# Fitting a helical minibinder to a cyanobacterial PIN domain

This site asks a binder to cover leucines and aromatic rings while accommodating the lysines, glutamates and other polar residues beside them. Excluding water pays on nonpolar surface, but it costs wherever a charge is left without a partner. The target is a PIN domain-containing protein from Cyanophyceae.

Target sequence: MNSQLFIDTWGWLTLYDRRETSHQEAVDCYQNIISKQGFIYTTDYVLNETFTLLFKRLNVYQAKKAMELLLKSFENEHFKLIWMTPERFTATQNLRLKYLDKPLISFTDLSSMAVMKELKISLILTGDDHFNQVGMGFIKVP

Starting 63-residue minibinder: MRKSEIKKQLEILKEIAEELGDEEIKDFLDLIEEALEFGVSENFIIMALAQVKGMIKKKMREQ

Predicted starting complex, target first:
């Protein structure tokens, strides 16, 4: 059984920018999975947010190339871009309703939780404590 | 990893990709080279290089 790591928006941006406080820890987590021939997962919702922020933070040509490089990476069998389907959207809505007591969990985070549950992924590279708080067996790294 | 080391690795990998005749690997290396020229984060470049090395390794096993 191969190691699996879900990477959210925070994770991609932290991997990109060596000035981030948790940068090296994020890189170490990523490299640990790759060294074990594991699999990296993300969603189109996560990439939507990631690309939006890359273009806000970087020179437009740097952002363009970073986006192209990241998208190219998902042509590799060890990088899985998970597309939100109507079924996954519905699962996300159900989580929204289950966690009405936690209204600050974003719909994108709920969609990540739905995908992780469906694919039985426990490990997530994120800065968001909500993943630990929902009691779904997720393990936040770093 | 210094930019000069990254460029040296790119040249070696391009030569290997040409010998393998694999267009997907060649295209990926071209994109990595362009990204380097535009100043994309070296960590993203290093991540992409590791992927290409894995792709080459897999291709060689298939032959």
């Amino acid at each position: 059984m191969n190691s699996q790591l879900f990477i959210d928006t925070w994770g991609w941006l932290t991997l990109y920018d060596r000035r981030e406080t948790s940068h090296q820890e994020a890189v170490d987590c990523y490299q640990n999975i790759i060294s074990k021939q594991g699999f990296i997962y993300t969603t189109d919702y996560v990439l939507n947010e990631t690309f939006t922020l890359l273009f806000k933070r970087l020179n437009v040509y740097q952002a363009k190339k970073a986006m192209e490089l990241l998208l190219k990476s998902f042509e590799n069998e060890h990088f899985k871009l998970i597309w939100m389907t109507p079924e996954r959207f519905t699962a996300t809505q159900n989580l929204r309703l289950k966690y009405l007591d936690k209204p600050l969990i974003s719909f994108t985070d709920l969609s990540s939780m739905a995908v992780m549950k469906e694919l039985k992924i426990s490990l997530i590279l994120t800065g968001d404590d909500h993943f630990n708080q929902v009691g779904m067996g997720f393990i936040k790294v770093p | 990893m210094r930019k000069s080391e990254i460029k040296k690795q790119l040249e070696i990998l391009k030569e290997i990709a040409e010998e393998l005749g694999d267009e997907e690997i060649k295209d990926f290396l071209d994109l990595i080279e362009e990204a380097l020229e535009f100043g994309v984060s070296e960590n993203f470049i290093i991540m992409a290089l590791a992927q290409v090395k894995g792709m080459i390794k897999k291709k060689m096993r298939e032959q």

The binder's second helix lies along the target helix bearing Lys65, Leu69 and Lys72. A loop crosses target Tyr16, and the third helix runs past target Leu15 and Tyr30 toward Glu77 and Phe79.

The structures and binding changes described here are predictions of a computational model, not experimental observations. Each variant mutates the best binder so far, called the reference, and is compared with it.

## 1. E34A + I45Y + K58Y

Binder Glu34 and Lys58 form salt bridges with target Lys65 and Glu77, respectively, while Ile45 only grazes target Leu69. The variant is inferior by the score and is set aside. It has no reliable pose to inspect, though losing both charge pairs is a plausible cause.

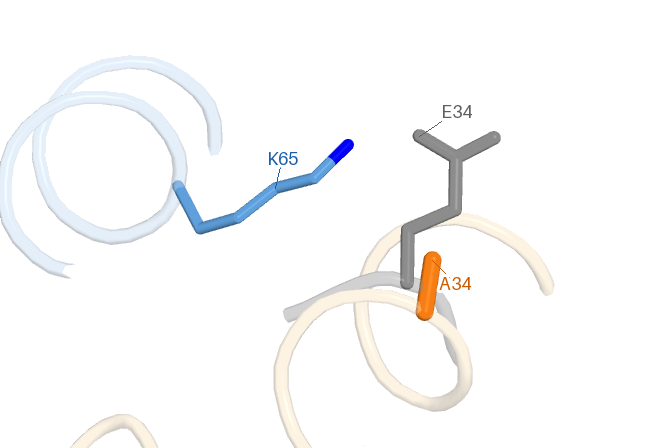
E34A beside target Lys65, with the old side chain gray, the new one orange and the target blue. The close-ups each come from a single predicted structure, whose polar contacts are dashed; the discussion ignores those that don't recur across predictions.

## 2. Q51E

Binder Gln51 hydrogen-bonds to the backbone and side chain of target Ser73 and rests against Phe79. The mutation is expected to enhance affinity greatly, and it enters the reference. Glu51 gives up Ser73 and lies against target Asn76 and Phe79. Binder Val40, Met47 and Met55 gain contacts with target Tyr16, Phe79 and Asn76, respectively. No new salt bridge appears, so the benefit may come from better seating overall.

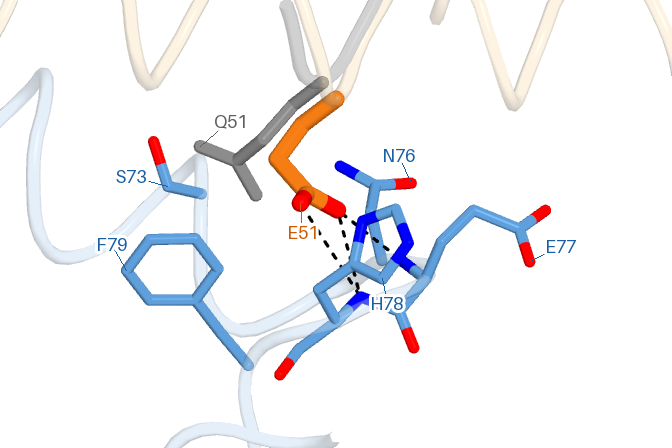
Q51E with target Ser73, Asn76, Glu77, His78 and Phe79.

## 3. F28Y + S41A + A48Q

Binder Phe28 leans on target Lys72, Ser41 hydrogen-bonds with target Tyr16, and Ala48 meets target Leu69. The modelled interaction gets much weaker, and the binder cannot be placed with confidence. Removing the serine hydroxyl or pushing an amide against leucine could each be responsible.

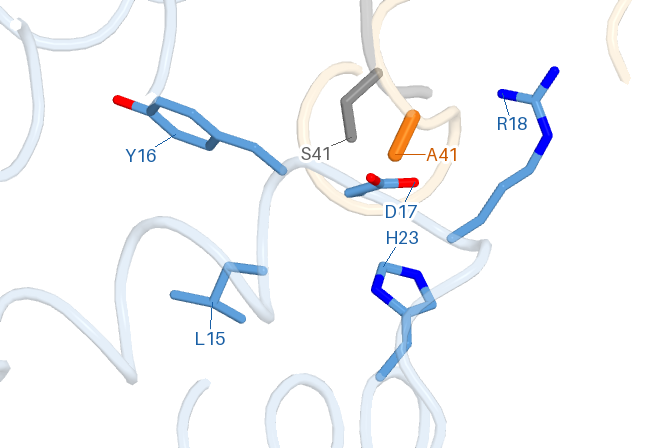
S41A near target Leu15, Tyr16, Arg18 and His23.

## 4. A48E

Binder Ala48, whose methyl group touches target Leu69, now changes alone. The variant is far inferior by the score, with no trustworthy pose. Glutamate probably brings too much bulk and an unpaired charge to a close nonpolar contact.

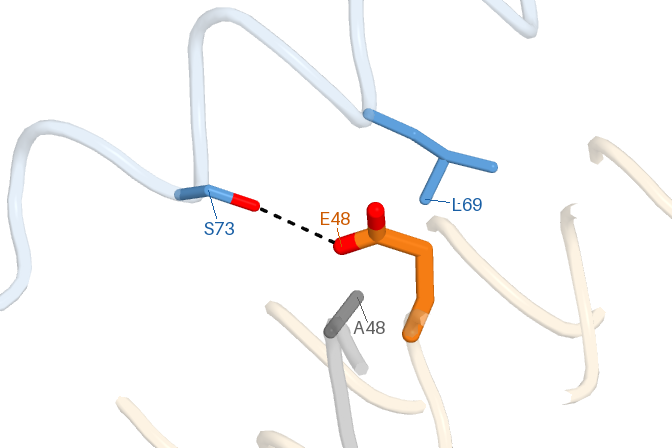
A48E beside target Leu69 and Ser73.

## 5. E24Y + F28Q + V40E

Binder Glu24 sits near the like charge of target Glu75, and Phe28 contacts target Lys72. In the loop, Val40 nestles among target Tyr16, Gln62, Lys65 and Ala66. These mutations are expected to reduce affinity sharply, and the binding geometry becomes uncertain. A charge in the valine's niche is a reasonable suspect, but its effect is not isolated.

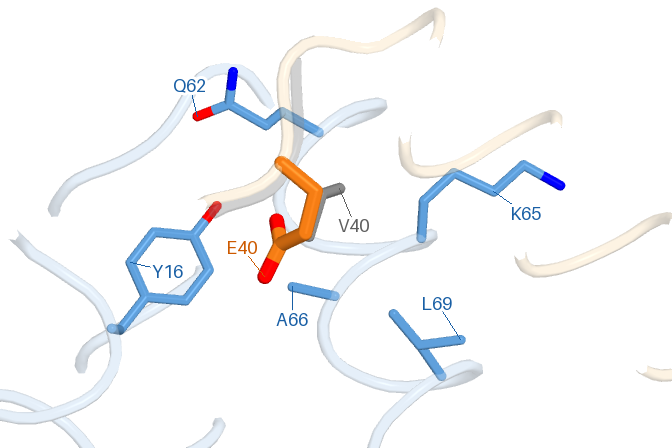
V40E, with the variant laid onto the earlier pose, among target Tyr16, Gln62, Lys65 and Ala66.

## 6. D27E + G54F

Neither Asp27 in the binder's second helix nor Gly54 in its third has a steady target contact. The modelled interaction gets stronger, and both mutations are carried forward. Phe54 reaches target His78, while Glu27 still has no partner. Binder Glu51 gains hydrogen bonds to target Asn76, although Met47 leaves target Phe79. The added aromatic surface is an attractive explanation, but the two mutations are not tested separately.

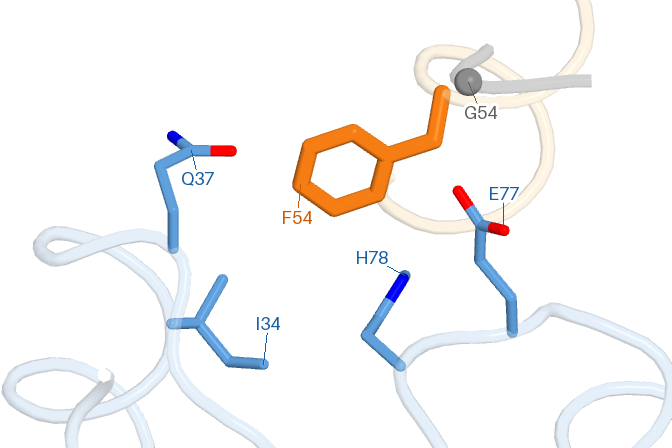
G54F with target Ile34, Gln37, Glu77 and His78.

## 7. E24F

Phenylalanine replaces binder Glu24, the acid lying close to target Glu75. By the score, this variant is far inferior, and it yields no dependable pose. Relieving charge repulsion is apparently not enough; a large nonpolar ring may suit this charged edge poorly.

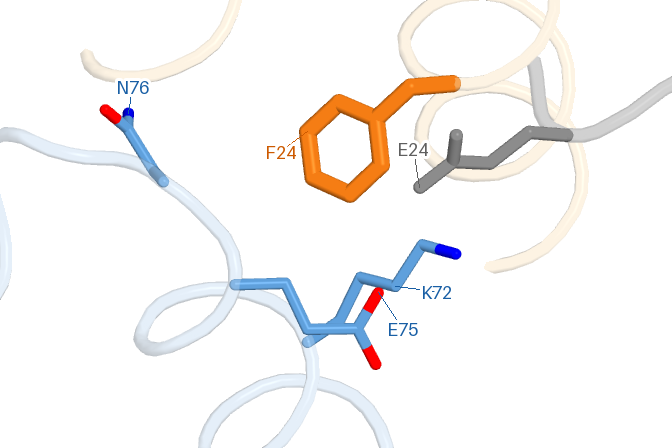
E24F near target Lys72, Glu75 and Asn76.

## 8. N43S + E51D

Binder Asn43 hydrogen-bonds to the backbone of target Leu15 and touches His23. Binder Glu51 bonds to target Asn76 and His78 and lies against Phe79. Shortening both is expected to reduce affinity greatly. Ser43 keeps the backbone bond but loses His23, while Asp51 retains Asn76 and Phe79 but loses His78 and the backbone bond with Asn76. Lost reach seems to outweigh the contacts that binder Phe44 and Met47 gain with target Ala66 and Trp12.

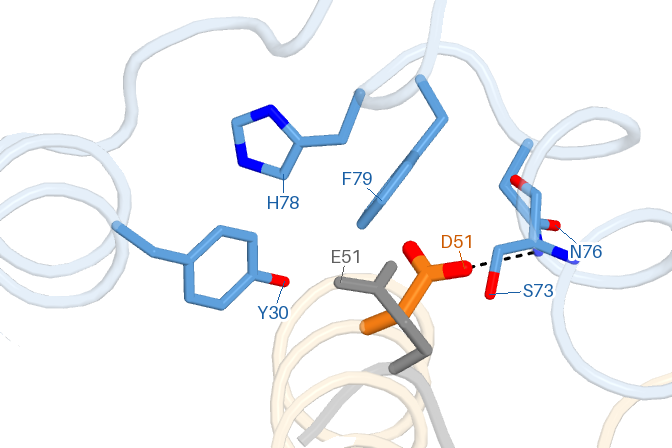
E51D with target Ser73, Asn76, His78 and Phe79.

## 9. V40Q + E51V

Binder Val40 occupies the niche by target Tyr16 and Ala66, and Glu51 bonds to target Asn76 and His78. The modelled interaction becomes far weaker, with no well-defined arrangement. Either mutation could be mismatched: glutamine puts a polar group into the niche, and valine's side chain cannot form hydrogen bonds.

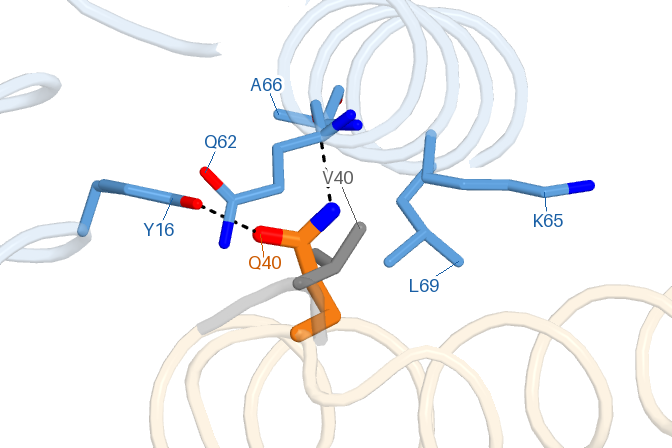
V40Q among target Tyr16, Gln62, Lys65, Ala66 and Leu69.

## 10. E24N + F38V + I45L

Binder Glu24 faces target Glu75, Phe38 lies against target Tyr61 and Lys65, and Ile45 brushes target Leu69. The variant is superior by the score and becomes the reference. Asn24 hydrogen-bonds to target Lys72 and Glu75, plausibly turning repulsion into attraction. Val38 preserves the ring's partners and a backbone bond to target Gln62, which it now also rests against; Leu45 stays peripheral. Binder Glu27 gains a salt bridge to Lys72, while Ala35 and Phe44 pick up target Lys65 and Ala66. The credit belongs to the set.

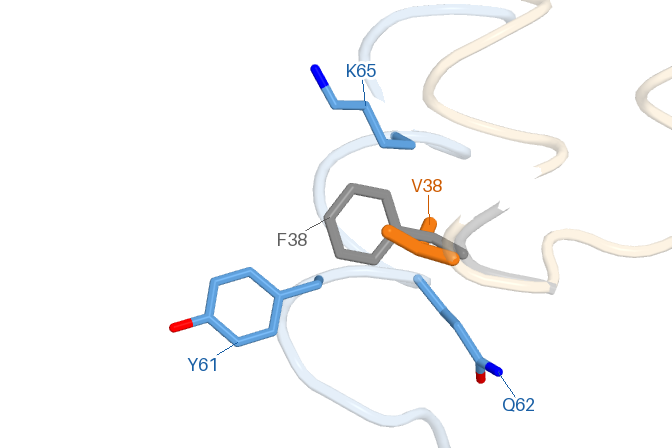
F38V against target Tyr61, Gln62 and Lys65.

## 11. F44L + K58R

Binder Phe44 spans target Leu15, Tyr16 and Ala66, and Lys58 pairs with target Glu77. A large reduction in affinity is expected. Arg58 keeps the salt bridge, but Leu44 leaves Leu15 for target Leu69 and Leu70, and binder Val40 loses Tyr16. With the charge pair intact, suspicion falls on the missing ring.

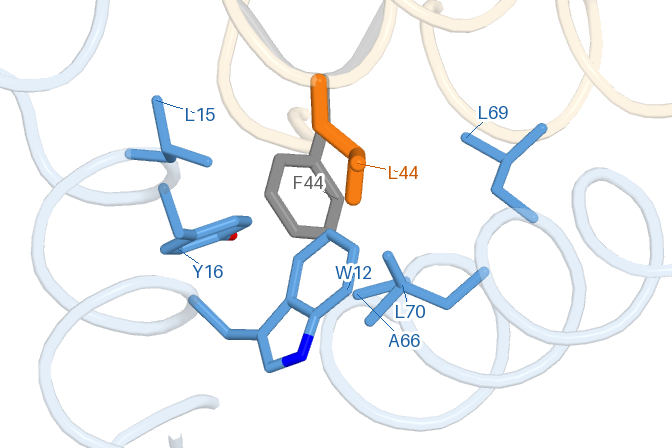
F44L among target Leu15, Tyr16, Ala66, Leu69 and Leu70.

## 12. A50L

Ala50, on the binder's third helix, makes no persistent contact with the target. With leucine there, the modelled interaction is much weaker. Leu50 reaches target Gln31, but binder Val38 and Val40 lose their packing against target Gln62 and Tyr16. The extra bulk may tilt the binder, buying a peripheral contact at the loop's expense.

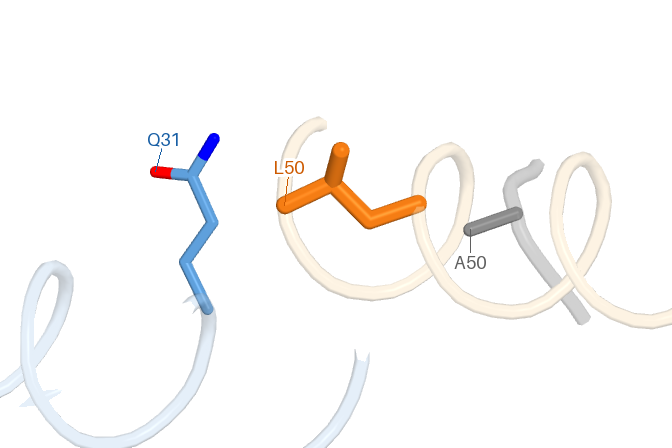
A50L beside target Gln31.

## 13. K14R + N43A + M47V

Lys14, in the binder's first helix, has no steady partner. Asn43 engages target Leu15 and His23, and Met47 rests on target Tyr30. The combination is far inferior by the score. Arg14 remains unengaged, Ala43 trades its partners for target Tyr16, and Val47 touches Tyr16 and Tyr30. The two shortened interface residues are the likelier causes.

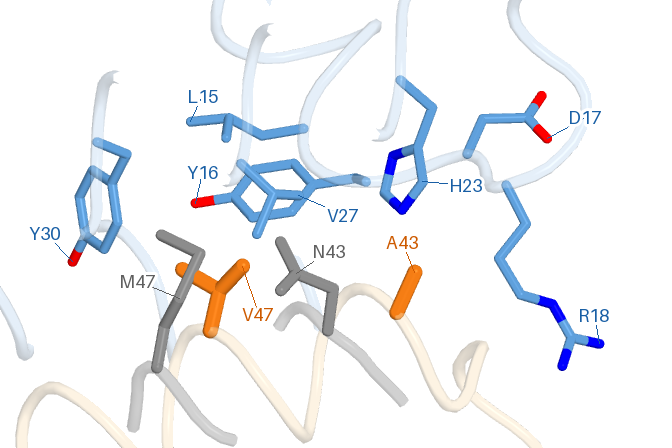
N43A + M47V near target Leu15, Tyr16, His23 and Tyr30.

## 14. N43A

This mutation alone removes the amide of binder Asn43, which bonds to the target's Leu15 backbone and sits against His23. It is expected to reduce affinity, though less severely than the preceding combination. Ala43 only skims target Leu15, His23 and Val27. Since serine keeps the bond in variant 8 without rescuing that design, asparagine may matter for both its bond and its size.

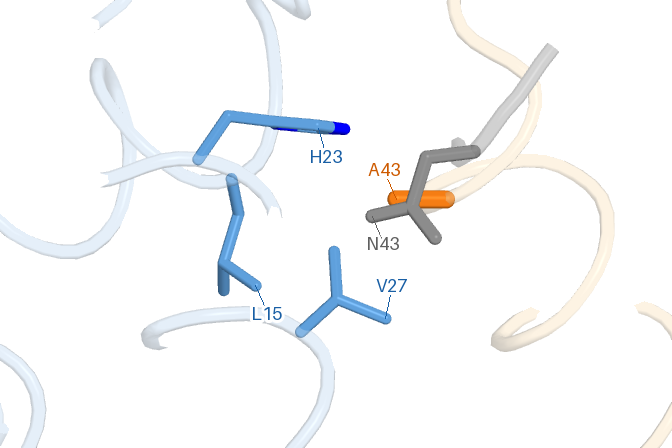
N43A with target Leu15, His23 and Val27.

## 15. F44L + M47V

Binder Phe44 covers target Leu15, Tyr16 and Ala66, with Met47 a turn away on target Tyr30. The modelled interaction weakens greatly. Leu44 exchanges Ala66 for Tyr30, and Val47 adds target Gln31 and Ile34. The binder appears to slide, pulling its Val40 off target Tyr16 and Gln62 and bringing its Glu34 near the like charge of target Glu68.

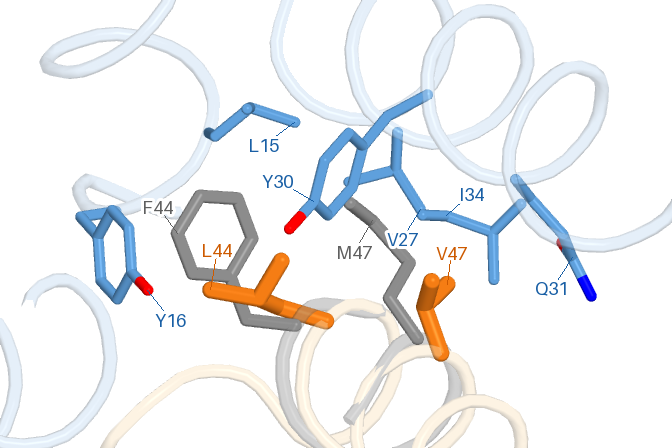
F44L + M47V, with the old binder laid onto the new pose, near target Leu15, Tyr16, Tyr30 and Ile34.

## 16. F28G + A35D + M47I

Binder Phe28 contacts target Lys72, Ala35 fits against target Lys65 and Leu69, and Met47 meets target Tyr30. The result is far inferior by the score, and its placement is unresolved. Glycine may loosen the helix, aspartate may bury a charge, and isoleucine branches where methionine is slender; their effects cannot be separated.

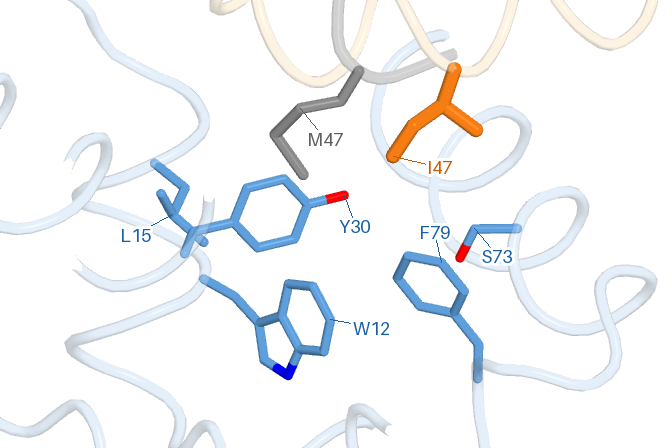
M47I among target Trp12, Leu15, Tyr30 and Phe79.

## 17. F28I + M47V + A48E

Binder Phe28, Met47 and Ala48 touch target Lys72, Tyr30 and Leu69, respectively. Changing all three is expected to reduce affinity steeply. Ile28 keeps Lys72, Val47 extends its contacts to target Gln31 and Ile34, and Glu48 hydrogen-bonds to Tyr30 instead of covering Leu69. Binder Val40 again loses target Tyr16, suggesting a displacement that the new bond cannot repay.

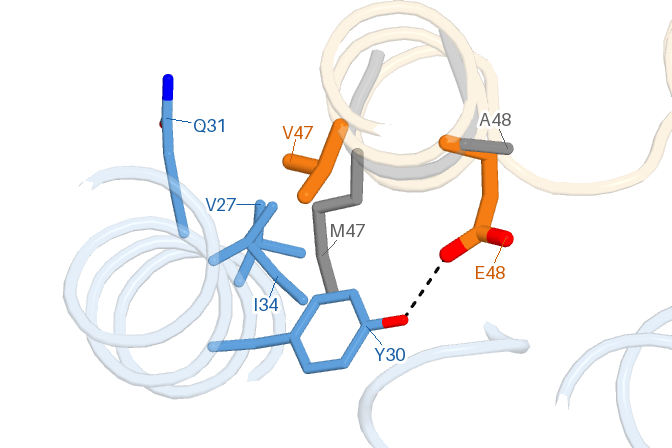
M47V + A48E, with the old binder laid onto the new pose, near target Val27, Tyr30, Gln31 and Ile34.

## 18. M47V

Here only binder Met47, the partner of target Tyr30, changes. The modelled interaction gets far weaker. Val47 still touches Tyr30, but binder Ser41 loses its backbone bond to target Tyr16, and Val40 leaves target Lys65. The local contact does not explain so large an effect. A short, β-branched residue may seat the helix differently and disturb the loop.

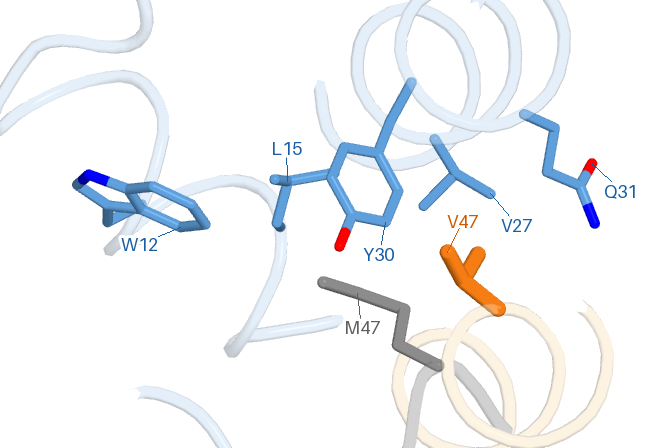
M47V with target Trp12, Leu15, Val27, Tyr30 and Gln31.

## 19. F44L

Binder Phe44, which bridges target Leu15, Tyr16 and Ala66, is mutated on its own. The variant is far inferior by the score. Leu44 exchanges Leu15 for target Leu69, binder Ala48 loses Leu69, and binder Ser41 loses its backbone bond to Tyr16. In none of the three Leu44 variants does leucine touch both Leu15 and Ala66, so the ring's span probably matters.

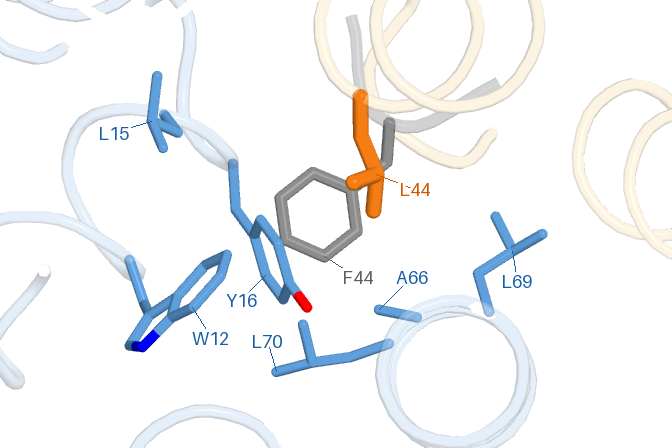
F44L with target Trp12, Leu15, Tyr16, Ala66 and Leu69.

## What this target wants from a binder

The best design is variant 10, carrying E24N + D27E + F38V + I45L + Q51E + G54F. It is far superior to the start by the score, and its interface is predicted with confidence.

Final sequence: MRKSEIKKQLEILKEIAEELGDENIKEFLDLIEEALEVGVSENFLIMALAEVKFMIKKKMREQ

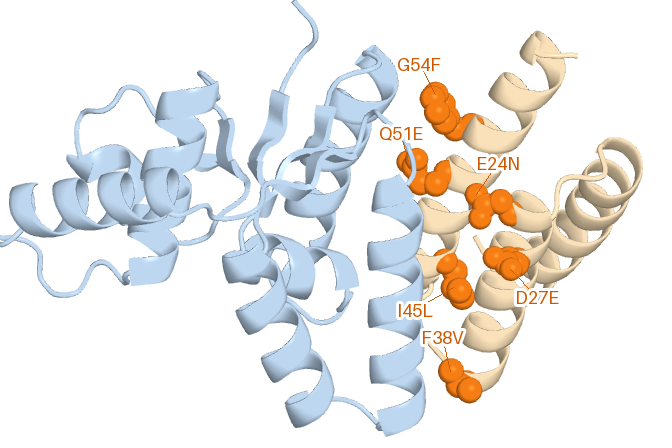
The final complex, with the target pale blue, the binder pale orange and side chains that differ from the start as orange spheres.

At the centre, the predictions favor nonpolar binder residues of particular shapes: an aromatic Phe44 across target Leu15, Tyr16 and Ala66, a long, flexible Met47 on target Tyr30, and a small Ala48 against target Leu69. Single mutations support each, as well as the Asn43 amide beside the target's Leu15 backbone. A compact Val40 and a hydrogen-bonding Ser41 also appear preferred at target Tyr16, though that evidence comes from combined mutations.

Around the edge, they favor matched polar groups. The clearest is binder Glu51, long enough to bond with target Asn76 and His78. The best design also places Asn24 and Glu27 by target Lys72, keeps the salt bridges from Glu34 and Lys58 to target Lys65 and Glu77, and lays Phe54 against His78, although their individual contributions are unresolved.

The predictions disfavor a charge at binder position 48, polar residues at 40, aromatic rings at 24, leucine at 50, and smaller side chains at 43, 44, 47 or 51. Even a conservative mutation that adds a contact can lower predicted affinity, often while loosening the loop's hold on target Tyr16.